User: The target is a DUF4160 domain-containing protein from Pseudomonadota, and the binder is a nanobody.

Target: MNTIYRDGKVKISVYADHAPVHFHVRTPDGDSAVDLATMTELAGHANRKLLAKAITWALANRPVIQAEWDKLNGA

Starting binder: QLQLVESGGGLVQAGGSMRLSCAASGTITKYEMGWHRQAPGKQRELVARIAGKFIKYDDSVKGRFTISRDNTKNTVYLQMNSLKVEDTAVYYCAAHTFGPDSKKYWGQGTQVTVSS

A model of the two together, with the target as the first chain:
């Protein structure tokens, strides 16, 4: 597991996990898995405002997320 | 503990259609939901997965099977069209959390038998 973004109460982490390529938005109120390709929630209950903030960062940083996924998942 | 109950299985002639349902005891938007099947003498195999807008099918069922869900009823469906004898199996509903502490929950299965 690598945390690649922190901003106040929100974190983005990447794990070794099965497809699709995804990242986790971690908030005090709950976590969500987000599909990297579509930027839509796969599962979870993360705080909606913090989720939107995290997705804004993720949209600008797709290559960072993809590189961490590839490193952790052997690609 | 999430509980999953499958229904809708039975006997159907090849070329026919059948719809399976999976009722969950809790909120399904917290999980990746899926259908697996196990034919006699074979390993349990993935059929379809759904999580949010993500959907993935095994190649053997593409264009014939459709996974869907109703979040208000906490229910997942598998619409099976153009059924083949090779589709005969016990079909299991599954729920899977994402992440390092992932948990997987299974139903007890429903038999689908496709006769020629």
């Amino acid at each position: 597991m690598n945390t690649i973004y922190r901003d106040g109460k929100v974190k983005i982490s990447v794990y070794a996990d099965h497809a699709p390529v995804h990242f986790h938005v971690r908030t005090p109120d709950g976590d969500s898995a987000v599909d990297l390709a579509t930027m839509t929630e796969l599962a979870g209950h993360a705080n909606r405002k913090l989720l939107a903030k995290a997705i804004t960062w993720a949209l600008a940083n797709r290559p960072v997320i993809q590189a961490e996924w590839d490193k952790l998942n052997g690609a | 503990q999430l509980q999953l109950v499958e229904s809708g299985g039975g006997l159907v002639q090849a070329g026919g259609s059948m719809r399976l349902s999976c009722a969950a005891s809790g909120t399904i938007t917290k999980y990746e939901m899926g259908w697996h099947r196990q034919a006699p003498g074979k390993q349990r195999e993935l059929v379809a997965r759904i999580a949010g807008k993500f959907i993935k099918y095994d190649d053997s069922v593409k264009g014939r099977f459709t996974i869907s869900r109703d979040n208000t009823k906490n229910t997942v469906y598998l619409q099976m069209n153009s059924l083949k004898v090779e589709d005969t199996a016990v079909y299991y509903c599954a729920a899977h959390t994402f992440g390092p502490d992932s948990k997987k929950y299974w139903g007890q299965g429903t038999q689908v038998t496709v006769s020629s």

Where do they meet?

Expert: The site combines target strand residues H22, H24, A33, D35 and T40 to A43 with loop residues Y15, D17 to P20, G44 and H45. All three binder CDR loops reach it. Numbering is sequential along each chain, without an antibody scheme. The complexes are modelled, so structures and outcomes alike are predictions, not measurements.

User: In CDR2, R49 hydrogen-bonds to target H18 and the A19 backbone, while G52 pairs backbones with target L42. Would R49Q/G52N be preferred over the start?

Expert: No, the start is predicted to bind far better. Q49 loses steady contact, and N52 bonds to target E41's backbone while resting on L42. Despite new contacts elsewhere, binder T29 and E32 lose their hydrogen bonds, suggesting a disrupted network.

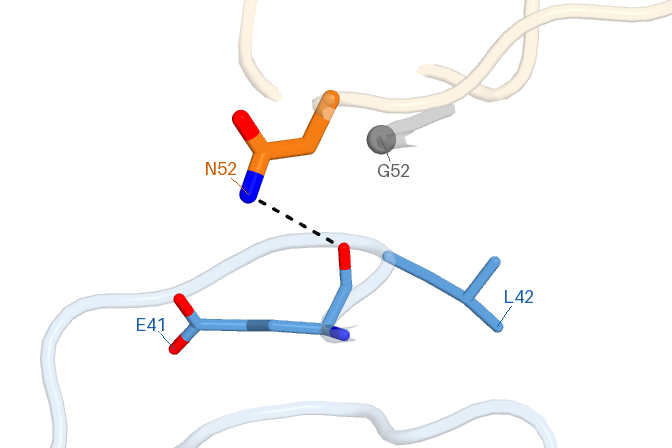
G52N near target E41 and L42, with the old side chain gray, the new orange and target residues blue. Throughout, dashed lines are the polar contacts of just the one model drawn; the text follows the consensus of the predictions, so the two can differ.

User: F54 in CDR2 rests against target P20 and L42. Rate R49W/F54M, which also replaces the arginine bonding to target H18: helps, hurts, or neutral?

Expert: It hurts predicted binding severely. No reliable pose emerges, possibly because tryptophan cannot reproduce arginine's hydrogen bonds.

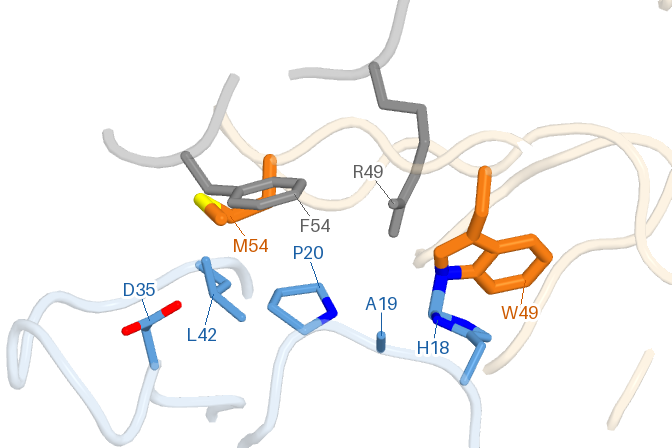
R49W/F54M near target H18, A19, P20 and L42.

User: A51 and G52 in CDR2 both meet target L42. Is A51L/G52N bad news for binding?

Expert: Yes, very bad, as modelled. The binder's placement becomes uncertain; two larger residues may crowd the target strand.

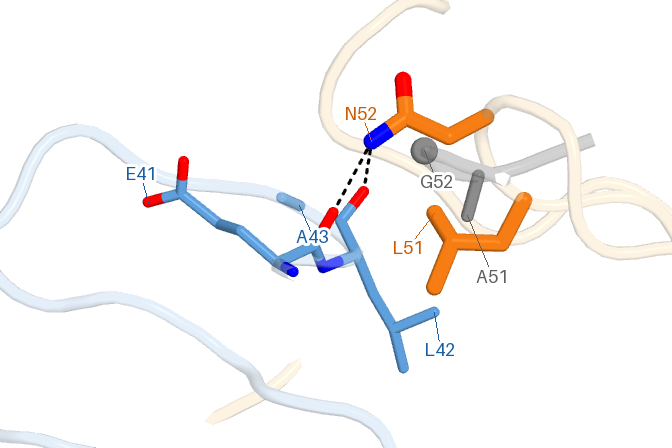
A51L/G52N near target E41, L42 and A43.

User: F98 in CDR3 nestles among target H18, H22, A33, L42 and A43, and binder F54 covers target P20 and L42. Is binding better after F54S/F98K, or not?

Expert: It is predicted to be far worse, with no dependable pose. Replacing both rings with polar side chains probably sacrifices hydrophobic packing.

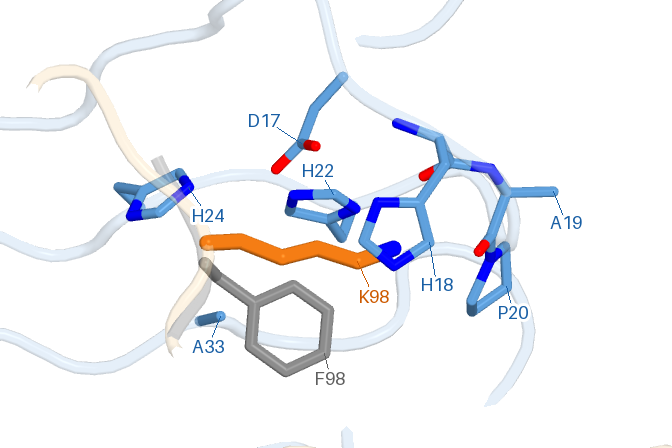
F98K laid onto the earlier pose, near target H18, H22 and A33.

User: In CDR3, H96 leans on target H18, while S102 has no steady partner. Say we make H96Q/S102G: gain, loss, or no real change?

Expert: A predicted gain, making this the best design so far and the base for what follows. Q96 only grazes target H18 and G102 has no steady contact, so the contacts don't explain it.

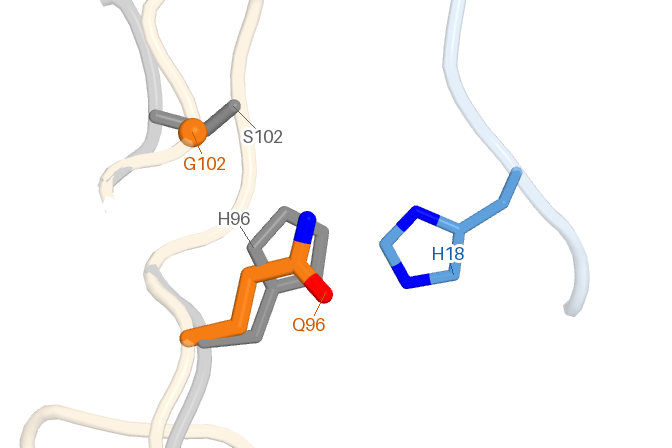
H96Q/S102G with target H18.

User: Y31 in CDR1 brushes target L42 and A43, which binder F98 also touches. Would Y31N/F98W be preferred over the best design so far?

Expert: No, it is expected to bind far worse. N31 grazes only target A43, while W98 keeps phenylalanine's partners and adds target P20. Tryptophan may fit awkwardly, or the tyrosine may matter more than its contacts suggest.

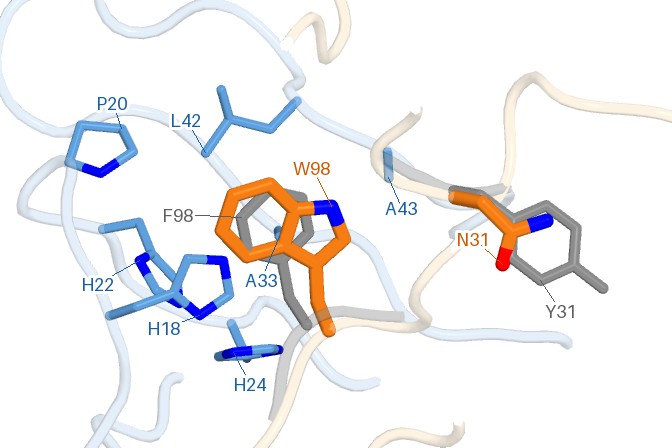
Y31N/F98W near target H18, P20, L42 and A43.

User: Rate Y31K/G52S, which alters a light touch and a backbone bond at target L42: helps, hurts, or neutral?

Expert: It hurts greatly in the prediction, leaving no trustworthy pose. Glycine may allow a backbone shape that suits this strand.

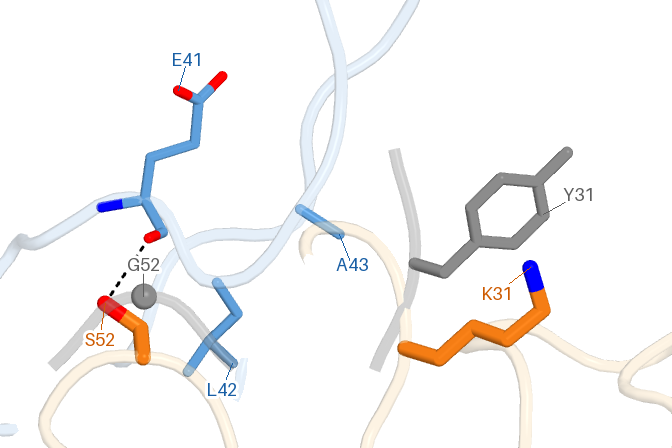
Y31K/G52S near target E41, L42 and A43.

User: Beside F98's broad contact in CDR3, G99's backbone bonds to target D17. Is F98T/G99K bad news?

Expert: Yes, computed binding is worse. T98 keeps only target A33 and A43; K99 loses the bond and skims target Y15, H24 and D31. New packing by binder R49 and P100 apparently cannot compensate.

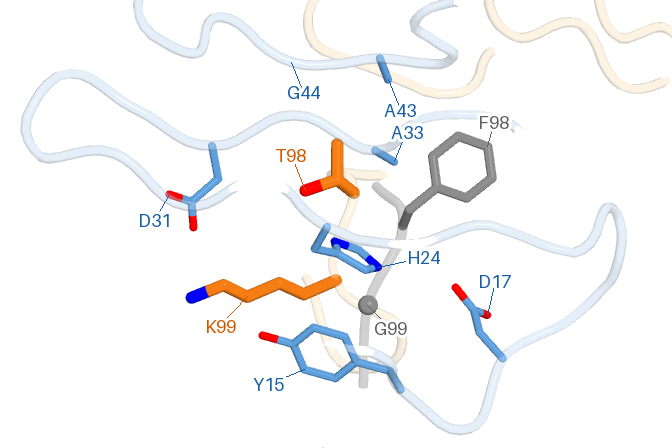
F98T/G99K near target Y15, D17, A33 and A43.

User: In CDR1, T29 pairs backbones with target G44, and Y31 brushes target L42 and A43. Is binding better after T29F/Y31A?

Expert: No, it is modelled as far worse. F29 keeps the bond and packs against target G44, A31 grazes target A43, and binder K53 reaches target T40. These contacts offer no clear explanation.

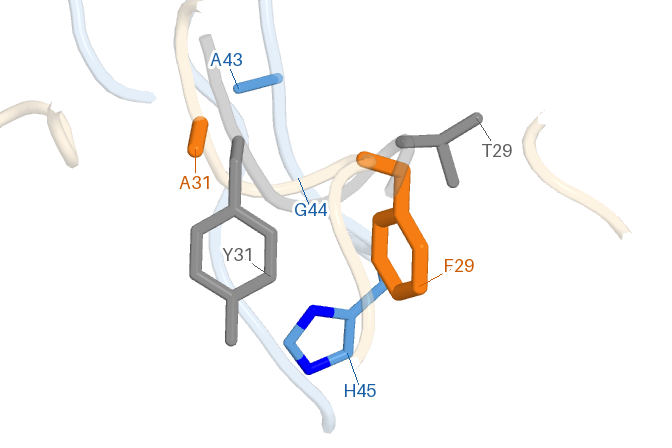
T29F/Y31A near target A43, G44 and H45.

User: Say we make T29A/G52Q, changing the backbone partners of target G44 and L42. Gain, loss, or no real change?

Expert: A large predicted loss, with no settled placement. Backbone bonds need no particular side chain, but these replacements may reshape the loops presenting them.

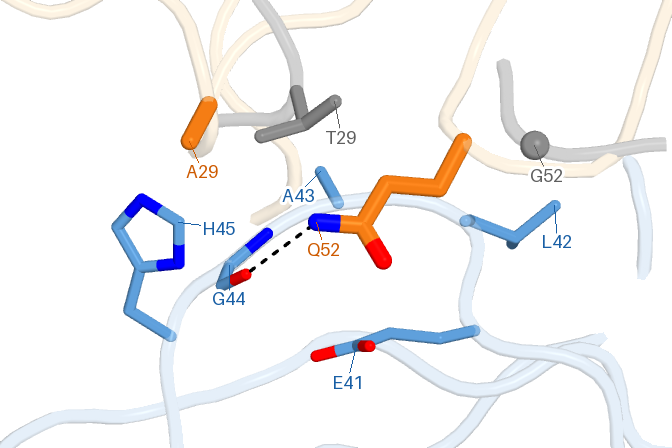
T29A/G52Q near target L42 and G44.

User: E32 in CDR1 hydrogen-bonds to target H18, as binder G99 does to target D17. Would E32H/G99N be preferred?

Expert: No, the best design so far is predicted to bind far better. The variant's pose is uncertain; a carboxylate may suit target H18 better than another histidine does.

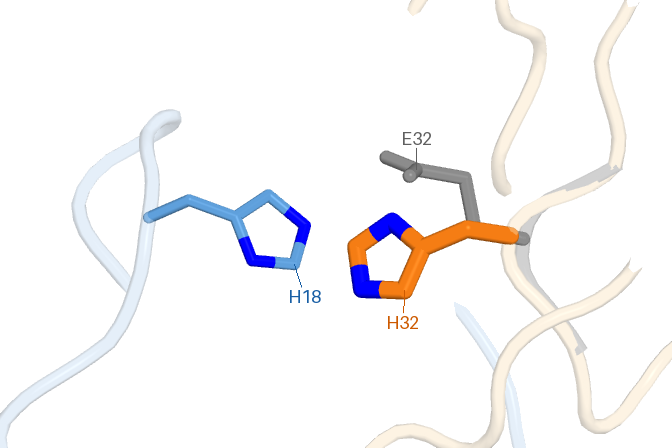
E32H laid onto the earlier pose, with target H18.

User: Binder T29 bonds to target G44, and binder R49 to target H18 and A19. Rate T29S/R49T.

Expert: It hurts modelled binding badly, and no convincing pose appears. Threonine is probably too short to replace arginine's bonds.

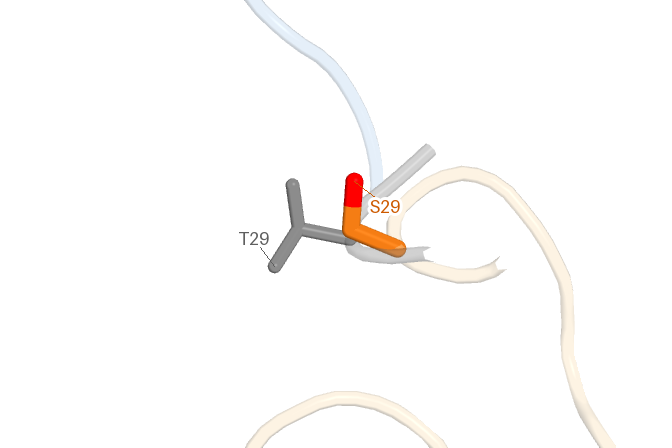
T29S, with no target residue close enough to draw.

User: Is F54Y/G99S bad news, given the binder ring against target P20 and L42 and the glycine bonded to target D17?

Expert: Yes, predicted binding falls. Y54 keeps both partners, but S99 loses steady contact and binder F98 leaves target H18. That hints at a disturbed CDR3, though neither change is isolated.

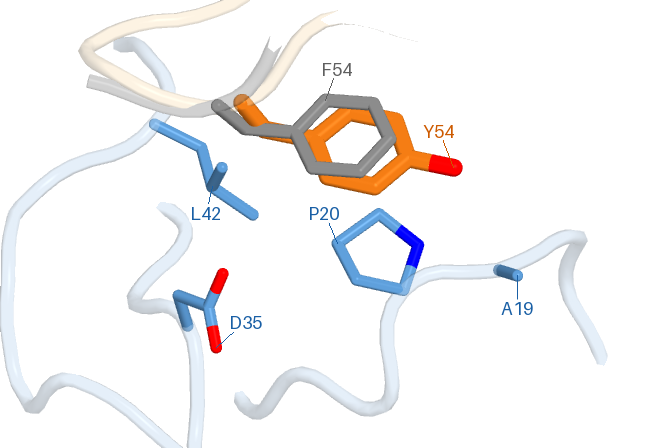
F54Y near target P20, D35 and L42.

User: Binder E32 and F98 both contact target H18. Is binding better after E32D/F98S, or not?

Expert: It is computed to be far worse, without a reliable pose. Aspartate keeps the charge but may fall short, and serine offers little packing surface.

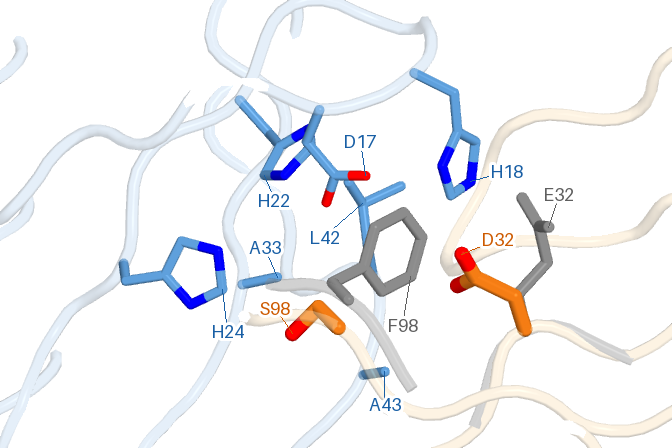
E32D/F98S laid onto the earlier pose, near target H18, H22 and A33.

User: Say we make Y31V/E32N, replacing the light touch on target L42 and A43 and the acid bonded to target H18. Gain, loss, or no real change?

Expert: A large loss is predicted, and the placement is unclear. Asparagine lacks glutamate's reach and charge, which may contribute.

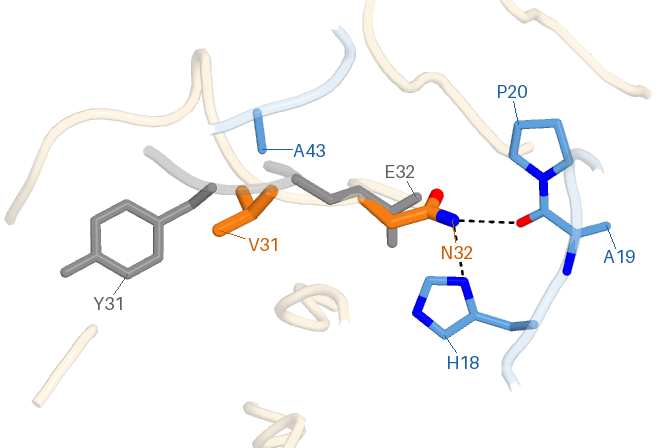
Y31V/E32N near target H18 and A43.

User: Would F98P/G99R be preferred, replacing CDR3's broadly packed ring and the glycine bonded to target D17?

Expert: No, expected binding is worse. P98 touches target A33 and A43 and bonds through its backbone to target H24; R99 rests on target Y15. Losing the ring's other contacts, and binder F54's hold on target L42, probably outweighs the gains.

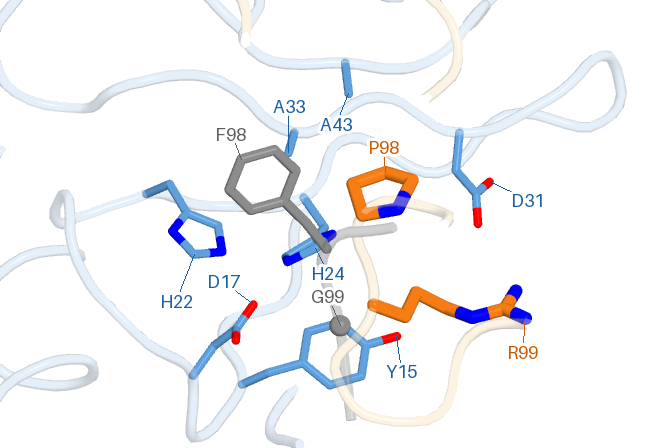
F98P/G99R near target Y15, H24, A33 and A43.

User: Binder R49 and F54 together engage target H18, A19, P20 and L42. Rate R49K/F54V.

Expert: It hurts predicted binding sharply. K49 merely grazes target A19, and V54 touches target D35 and L42 but not P20. Positive charge alone seems unable to preserve arginine's bonds.

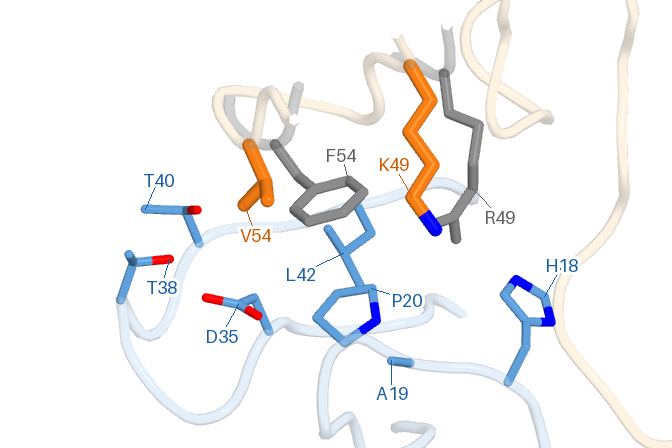
R49K/F54V near target A19, P20, D35 and L42.

User: Is F54L/G99F bad news, changing the partners of target P20, L42 and D17?

Expert: Yes, modelled binding is far worse, with no credible pose. A bulky residue replacing glycine may distort CDR3, and leucine may cover less than the ring.

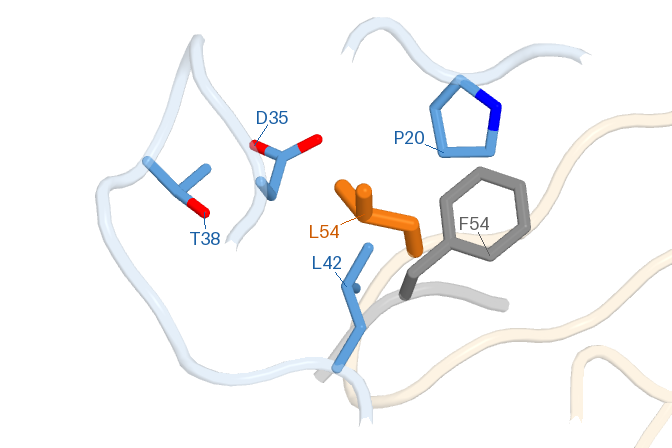
F54L near target P20, D35 and L42.

User: K30 in CDR1 lies against target H45, and binder F98 among target H18, H22, A33, L42 and A43. Is binding better after K30M/F98Y, or not?

Expert: Better, the prediction says, and both changes are kept. M30 packs against target G44 as well as H45, while Y98 retains all the ring's partners. Uncharged methionine may lie more snugly along that loop, but either change could be responsible.

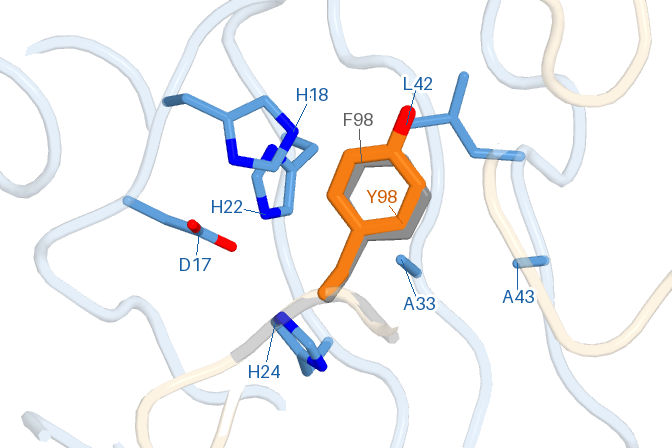
F98Y near target H18, H22, A33, L42 and A43.

User: Which design is best overall?

Expert: The one carrying K30M/H96Q/F98Y/S102G, predicted to bind far better than the start, with a confidently modelled interface.

Its sequence: QLQLVESGGGLVQAGGSMRLSCAASGTITMYEMGWHRQAPGKQRELVARIAGKFIKYDDSVKGRFTISRDNTKNTVYLQMNSLKVEDTAVYYCAAQTYGPDGKKYWGQGTQVTVSS

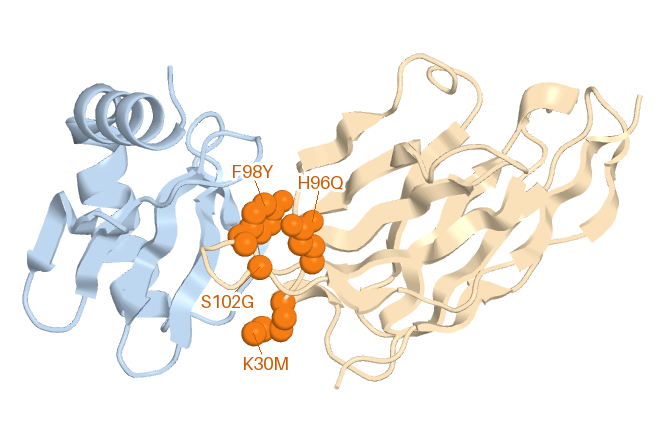
The final complex, with the target pale blue, the binder pale orange and changed side chains as orange spheres.

User: What does this target want from a binder?

Expert: The predictions favor long hydrogen-bonding side chains, binder E32 and R49, around target H18. They favor phenylalanine or tyrosine at binder position 98, with binder F54 and small A51 also covering target L42. Binder T29, G52 and G99 supply backbone bonds to target G44, L42 and D17, and binder P100 rests on target Y15. Binder M30 with Y98, and Q96 with G102, are favored as pairs.

The predictions disfavor designs that replace binder G52, G99 or Y31, shorten E32 or R49, or remove the ring at 54 or 98. Every step changes two residues, so these preferences for single positions remain inferences.